Client: The target is a C_GCAxxG_C_C family protein from Bacillota: MNRDQKAIRYKQSGCNCCQAVLCAFADQLDIDETILKQLGAAFGMGMGGMEGNCGALIAAQMILGMKEYQGYPINAQSREILEAFKDACGAITCKDLKGLETGEMLCSCNDCIRQAVALVDGQDD

The starting nanobody, numbered sequentially along its chain, is: QVQLQESGGGLVQAGGSLRLSCAASGTIGEIDYMGWYRQAPGKQREWVAGILVDGITFYADFVKGRFTISRDNAKNTVFLQMNSLKPEDTAVYYCNRIVGDDDSGKNPWGKGTQVTVSS

Predicted structure:
């Protein structure tokens, strides 16, 4: 099963988007799934009110940190992931992605998950 | 495909009340968010209020305190209770929805329901 398919299965099982992306990387990160669910729990639905950033994007940034941080700032890498997500999905906040104010969705939850996974799945290469 | 039907509009005097309904039918998936929007003649459509599946509500600044949004998940219906109506609330009111998983951004707008507030 591809890693994005794993993430979508976690989403279907009741995880929010952040938990789903984090849990799809549990083996690679060598972190217990329960801990990953706890870390991601507060980042569903744009931090509960749709105003926050997409939970899938947040998970991608957390995975970046776990893979790449060696004691020095990684702001350039973080910005690259943020910009790539924005280019692919159309926005970075839950409300803008879902089209809360416009009525027009830019990117579905599953597509946001697929993009977030793709952005960090290749980081090992 | 989900079909949305707005109803409950009408003519009311300033200070009066109306209750709008938005009923979803058709191939109904999981609905994460439903929102009300309005469009007055010559103006752009603007967001009014919204409600998440878990019951959290949101209101535009101009209607906060006068309108109340609610949801009946068993009937896939959202209501907008409109109190203390003003002539500037005159518009066609539309609902729209967000379905979570793979349904990206192509929900057509319905015909809406006309609200007319006389002074």
């Amino acid at each position: 099963m591809n890693r994005d398919q794993k993430a979508i299965r976690y989403k279907q099982s009741g995880c929010n988007c952040c938990q789903a992306v984090l849990c799809a990387f549990a083996d690679q990160l060598d972190i217990d799934e329960t801990i990953l669910k706890q870390l991601g729990a507060a980042f569903g639905m744009g931090m509960g009110g749709m105003e926050g950033n997409c939970g899938a994007l947040i998970a991608a940034q957390m995975i970046l940190g776990m893979k790449e941080y060696q004691g020095y700032p990684i702001n350039a890498q973080s910005r690259e992931i943020l910009e790539a997500f924005k280019d692919a999905c159309g926005a970075i906040t839950c409300k803008d992605l879902k089209g809360l104010e416009t009525g027009e969705m830019l990117c579905s939850c599953n597509d946001c998950i697929r993009q977030a996974v793709a952005l960090v799945d290749g980081q090992d290469d | 495909q989900v079909q949305l039907q707005e109803s409950g509009g009408g003519l009311v005097q300033a200070g009066g009340s109306l209750r709008l309904s938005c009923a979803a039918s058709g191939t109904i998936g999981e609905i994460d968010y439903m929102g009300w929007y309005r469009q007055a003649p010559g103006k752009q459509r603007e967001w009014v209020a919204g409600i998440l599946v878990d019951g959290i509500t949101f209101y535009a600044d101009f209607v906060k305190g006068r309108f109340t949004i609610s949801r009946d998940n068993a009937k896939n219906t959202v209501f907008l209770q409109m109190n203390s109506l003003k002539p500037e609330d005159t518009a066609v009111y539309y609902c729209n929805r967000i379905v979570g998983d793979d349904d990206s951004g192509k929900n057509p707008w319905g015909k809406g329901t006309q609200v007319t507030v006389s002074s």

Consultant: Every structure and binding change here is a computational prediction, not an observation.

Client: What does replacing the nanobody's Ile98 with Phe do?

Consultant: Computed binding stays about level. In CDR3, Ile98 lies against the target's Lys98 and Met105. Phe also reaches Met50, but nanobody Gly100 loses its backbone hydrogen bond to target Cys109, perhaps offsetting the gain. The starting design remains the baseline.

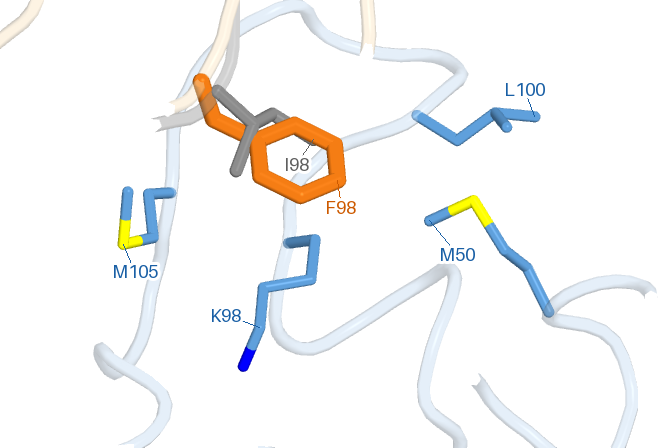
Ile98 to Phe near target Met50, Lys98, Leu100 and Met105, with the old side chain gray, the new orange and the target blue. The close-ups each come from a single predicted structure, whose polar contacts are dashed; only those that persist from model to model count as bonds in the text.

Client: What about Gly29 to Ala with Asn107 to Ser?

Consultant: Predicted affinity hardly moves, so neither is kept. These CDR1 and CDR3 positions make no lasting contact with the target before or after.

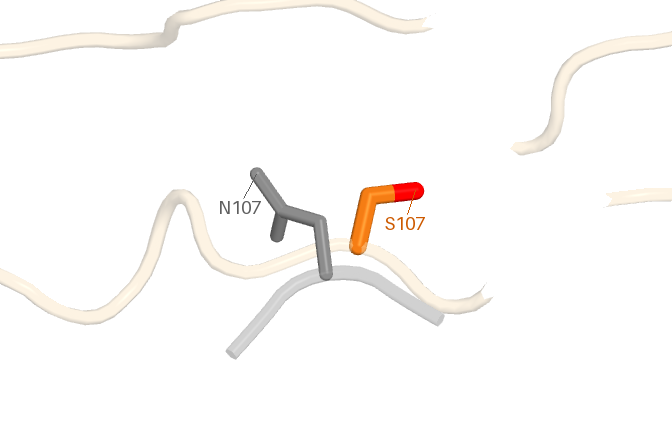
Asn107 to Ser, with no target residue near enough to show.

Client: And Leu52 to Arg with Asn96 to Asp?

Consultant: This mutant is far less likely to bind, by the model. Leu52 in CDR2 rests on target Met45 and Met50, while Asn96 in CDR3 hydrogen-bonds to the backbone of target Gly103. The mutant cannot be placed reliably. Charges may suit neither spot, but their effects cannot be separated.

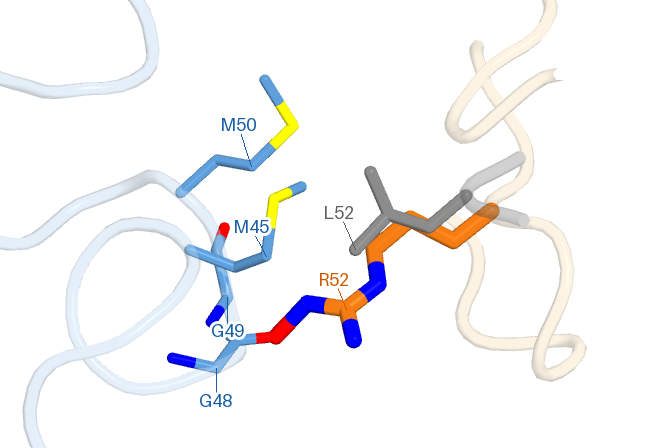
Leu52 to Arg beside target Met45, Gly48, Gly49 and Met50.

Client: How does Gly100 to Tyr fare?

Consultant: It is predicted to strengthen binding and becomes the baseline. Glycine offers only a backbone hydrogen bond to target Cys109. Tyrosine nestles against the target's Met45, Cys94, Lys98 and Cys109, and hydrogen-bonds to Lys98 and the Met45 backbone. It probably fills a largely nonpolar space that glycine leaves empty.

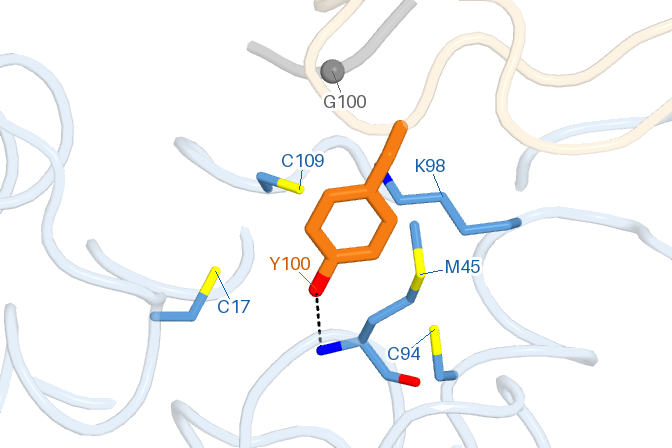
Gly100 to Tyr among target Cys17, Met45, Cys94, Lys98 and Cys109.

Client: What happens with Asp103 to Tyr?

Consultant: Computed binding goes down. Asp103 in CDR3 hydrogen-bonds to target Ser108 and Asn110, whereas tyrosine only grazes Met105 and Ser108. Nanobody Tyr100 also loses its bond to Met45. This polar patch seems to prefer a compact hydrogen-bond acceptor.

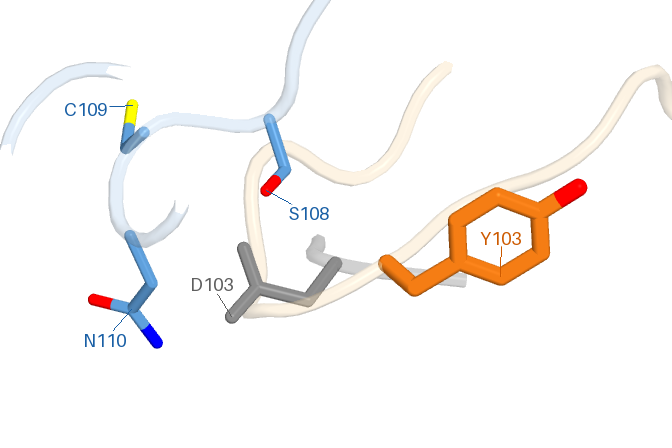
Asp103 to Tyr beside target Ser108, Cys109 and Asn110.

Client: And Asp32 to Phe together with Ile98 to Ala?

Consultant: The pair is expected to reduce affinity. Position 32 in CDR1 trades target Met45 for Cys94, Lys98 and Cys109, while Ala98 keeps only Lys98, giving up Met50 and Leu100. The nanobody shifts, and its Tyr100 leaves Cys94 and Lys98. The new ring may compete with Tyr100, though shortening Ile98 could matter as much.

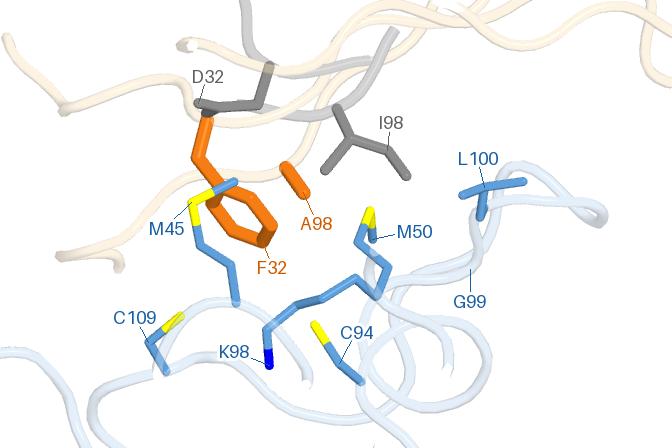
Asp32 to Phe and Ile98 to Ala near target Met45, Met50, Cys94, Lys98, Leu100 and Cys109.

Client: What about Leu52 to Tyr?

Consultant: The model predicts weaker binding. Tyrosine keeps leucine's contacts with target Gly49 and Met50, adds Leu100 and hydrogen-bonds to the Gly49 backbone. Those additions leave the decline unexplained.

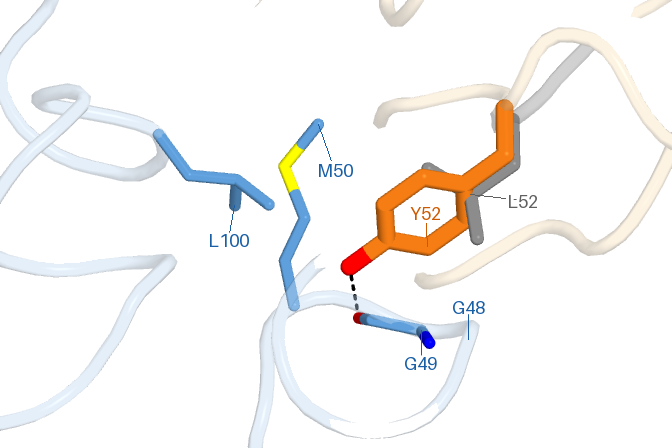
Leu52 to Tyr beside target Gly48, Gly49, Met50 and Leu100.

Client: Does Gly105 to Leu change anything?

Consultant: Computed binding is essentially unchanged, and the baseline stands. This CDR3 glycine just brushes target Met105, while leucine lies along Met105 through Ser108. Nanobody Asp32 and Tyr100, however, lose a contact and a hydrogen bond with target Met45, which may cancel any benefit.

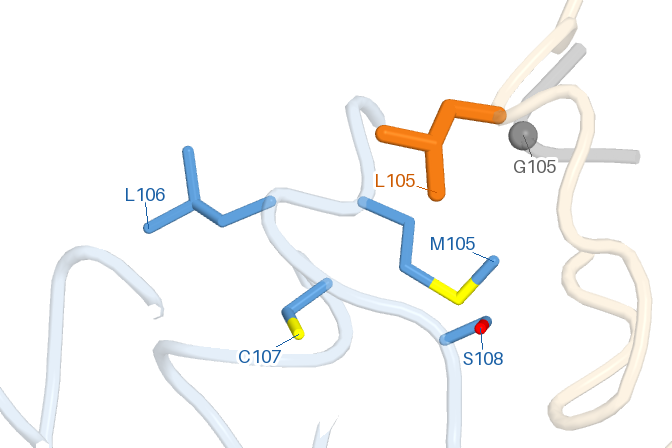
Gly105 to Leu along target Met105, Leu106, Cys107 and Ser108.

Client: And Tyr100 to Leu?

Consultant: This mutant is about as likely to bind, by the model, so tyrosine stays. Leucine still touches target Met45, Lys98 and Cys109 without tyrosine's hydrogen bonds, and nanobody Asp103 gains a salt bridge to target Arg114. Nonpolar filling may matter more here than the hydroxyl.

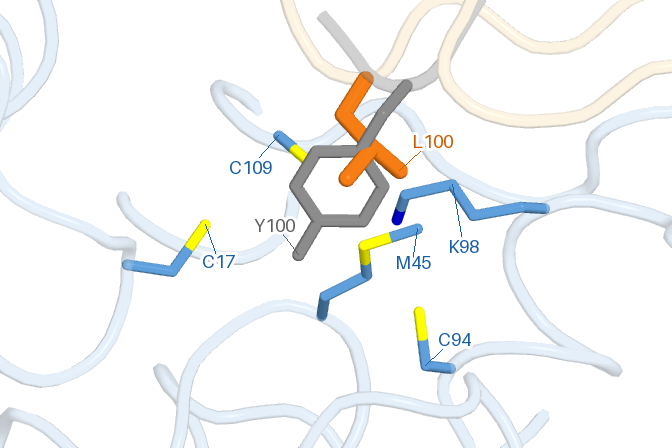
Tyr100 to Leu among target Cys17, Met45, Cys94, Lys98 and Cys109.

Client: How about Leu52 to Phe?

Consultant: That replacement is predicted to weaken binding. The ring adds target Met45 and Leu100 to Gly49 and Met50. As with tyrosine, wider contact does not help, perhaps because a flat ring fits this loop less well than leucine.

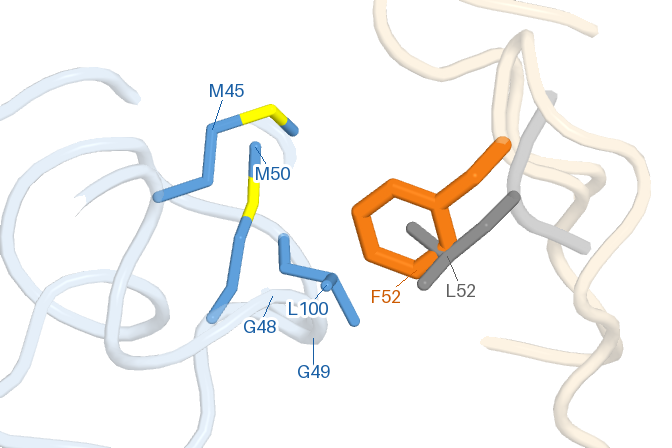
Leu52 to Phe near target Met45, Gly48, Gly49, Met50 and Leu100.

Client: And Leu52 to Asp?

Consultant: Computed binding goes down sharply. Aspartate loses target Met50 and only skims Met45, Gly48 and Gly49. A charge is probably costly beside these methionines, with no positive partner to balance it.

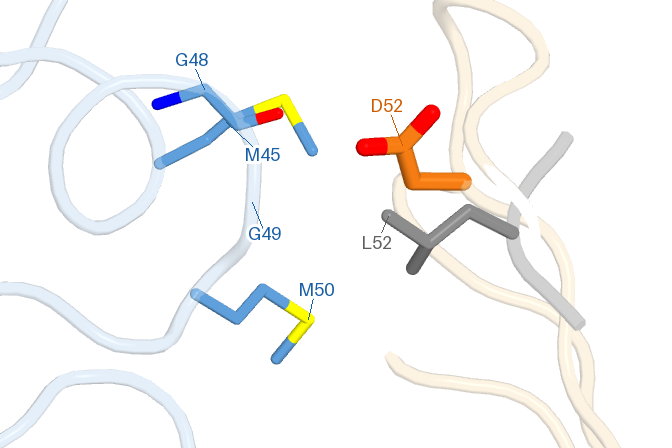
Leu52 to Asp near target Met45, Gly48, Gly49 and Met50.

Client: What if Leu52 to Phe comes with Asp103 to Ala?

Consultant: Expected affinity falls steeply. Phe52 rests on target Met45 and Met50, while Ala103 loses the hydrogen bonds to Ser108 and Asn110 and finds no stable partner. The fall exceeds that with Phe52 alone, suggesting that Asp103 contributes.

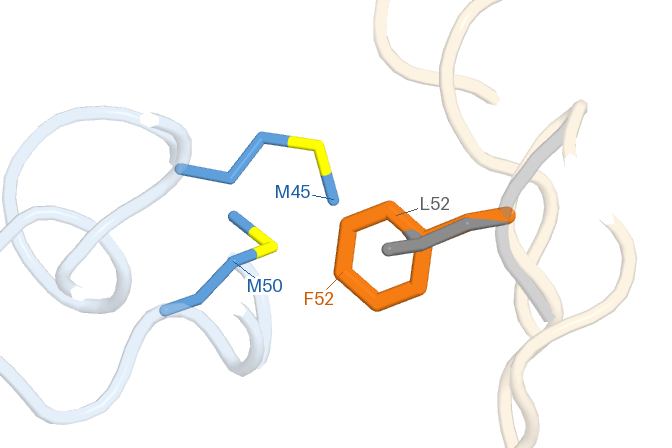
Leu52 to Phe near target Met45 and Met50, with the old binder superimposed on the new pose.

Client: And Tyr33 to Phe with Leu52 to Pro?

Consultant: Together they are predicted to weaken binding greatly. Phe33 in CDR1 keeps target Leu100 and adds Met50, but Pro52 gives up Gly49 and Met50 for Met45. Proline may distort CDR2, though neither replacement is tested alone.

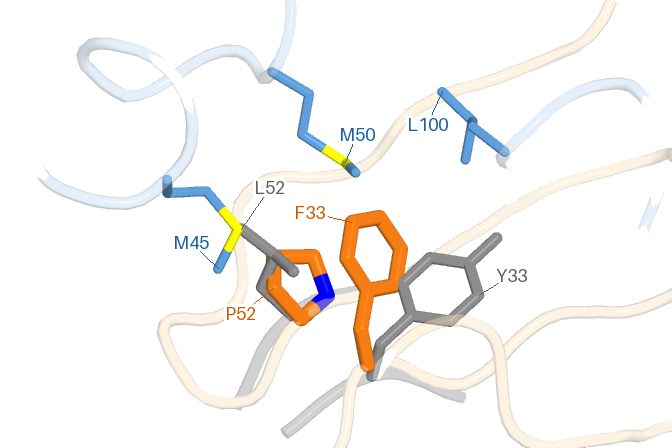
Tyr33 to Phe and Leu52 to Pro near target Met45, Met50 and Leu100, with the old binder overlaid on the new pose.

Client: What about Tyr33 to Leu with Tyr100 to Phe?

Consultant: This mutant is expected to enhance affinity, and it becomes the baseline. Leu33 keeps target Leu100 and adds Met50. Phe100 gives up Cys94 and tyrosine's hydrogen bonds, but touches Met45, Met50, Lys98 and Cys109 and restores the backbone bond to Cys109. Framework Tyr37 and Trp47 gain bonds to the backbone of target Gly103 and Leu100, respectively. Better nonpolar packing around Met50 is plausible, but the credit belongs to the pair.

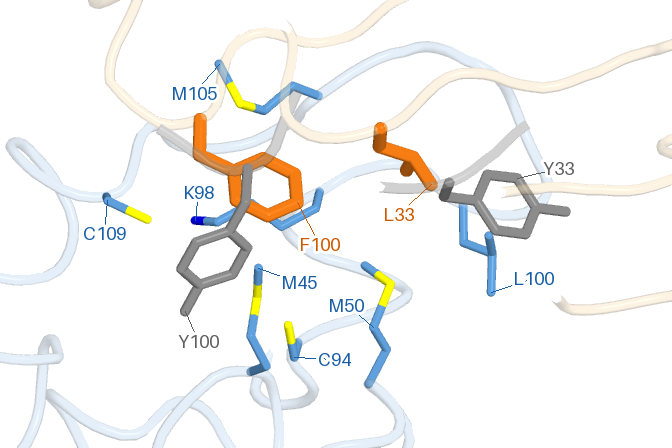
Tyr33 to Leu and Tyr100 to Phe among target Met45, Met50, Cys94, Lys98, Leu100, Met105 and Cys109.

Client: How does Phe100 to Leu compare?

Consultant: Computed binding drops. Leucine keeps the backbone bond to target Cys109 but no longer packs against it or Met50. Nanobody Leu33 also loses Met50, and Asp103 loses its bonds to Ser108 and Arg114. Leucine roughly matches tyrosine in the earlier baseline, but here phenylalanine seems to fill the space better.

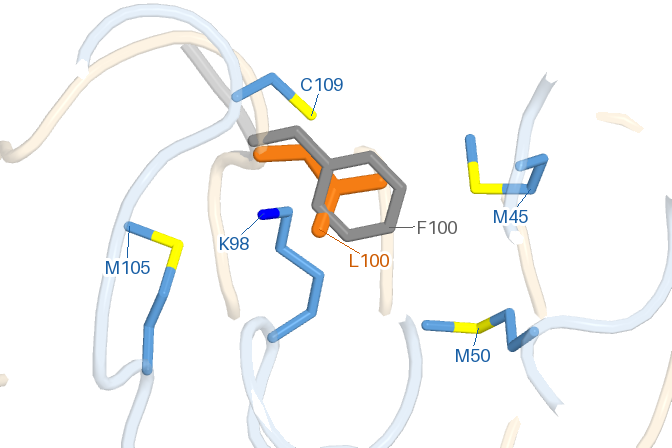
Phe100 to Leu among target Met45, Met50, Lys98, Met105 and Cys109.

Client: And Asn107 to Lys?

Consultant: Predicted binding is much the same, so asparagine stays. In this baseline it hydrogen-bonds to the backbone of target Gly103, while lysine makes no lasting contact. That bond appears dispensable.

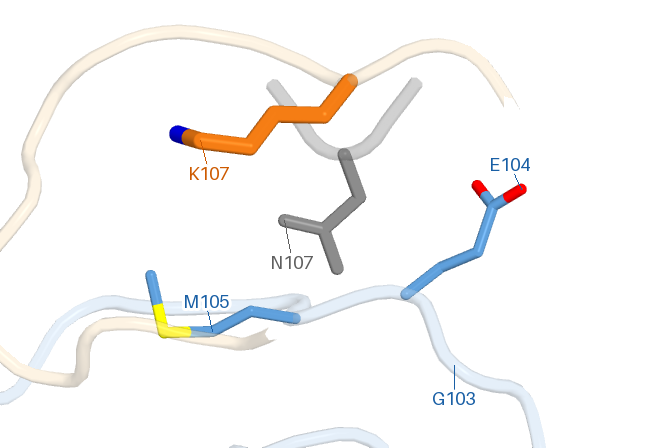
Asn107 to Lys near target Gly103, Glu104 and Met105.

Client: What does Asp101 to Leu do?

Consultant: It makes the nanobody less likely to bind, by the model. Asp101 in CDR3 forms a salt bridge with target Lys11. Leucine touches that lysine and bonds to Asn110 through its backbone, which apparently cannot replace the charge pairing.

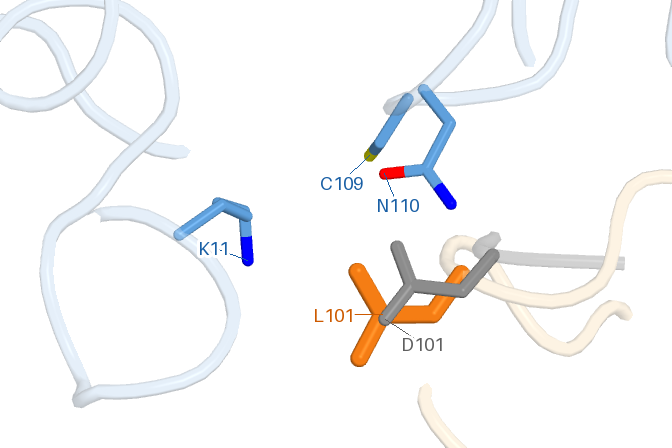
Asp101 to Leu near target Lys11, Cys109 and Asn110.

Client: And Ile98 to Glu with Asp101 to Gln?

Consultant: Computed binding goes down a long way. Glu98 stays on target Met105 and bonds to its backbone, but loses Gly103. Gln101 forfeits the salt bridge, scarcely reaching Lys11 and Asn110. Both adding charge at a nonpolar spot and removing it beside the lysine may contribute.

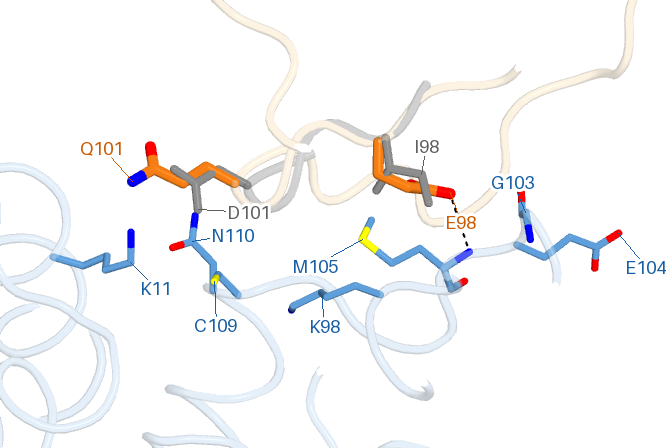
Ile98 to Glu and Asp101 to Gln near target Lys11, Lys98, Gly103, Met105 and Asn110.

Client: Which design comes out best overall?

Consultant: The one carrying Tyr33 to Leu and Gly100 to Phe: QVQLQESGGGLVQAGGSLRLSCAASGTIGEIDLMGWYRQAPGKQREWVAGILVDGITFYADFVKGRFTISRDNAKNTVFLQMNSLKPEDTAVYYCNRIVFDDDSGKNPWGKGTQVTVSS

It is far more likely to bind than the start, by the model, with moderate confidence in its interface.

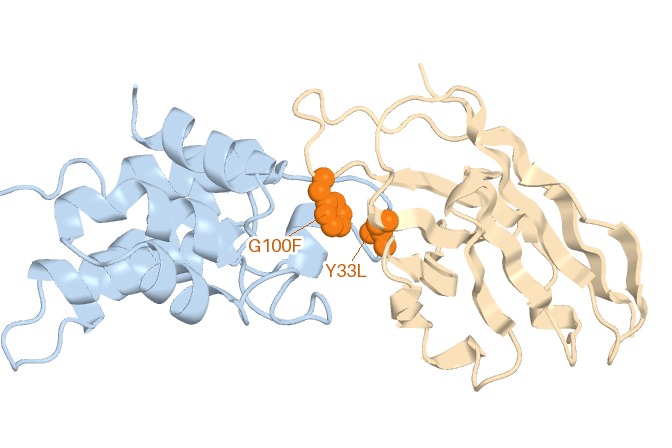
The final complex, with the target pale blue, the binder pale orange and side chains that differ from the start as orange spheres.

Client: So what does this target want from a binder?

Consultant: The predictions favor a nonpolar core around target Met45, Met50 and Leu100. On the nanobody, that means a bulky hydrophobic residue at 100, best as Phe paired with Leu33, plus leucine at 52 and Ile or Phe at 98. Tyr37, Trp47 and Asn96 hydrogen-bond to the backbone of the target's Leu100 to Gly103 loop, and Phe58 covers Gly49, Met50 and Leu100, though none of these is varied alone.

Beside that core, the predictions favor aspartates: Asp101 facing target Lys11, and Asp103 facing Ser108 and Arg114. They argue against removing those charges or putting a ring or charge at 52. Proline at 52, Phe at 32, and Ala or Glu at 98 are suspect, but only from paired replacements. Replacements at 29, 105 and 107 make little predicted difference.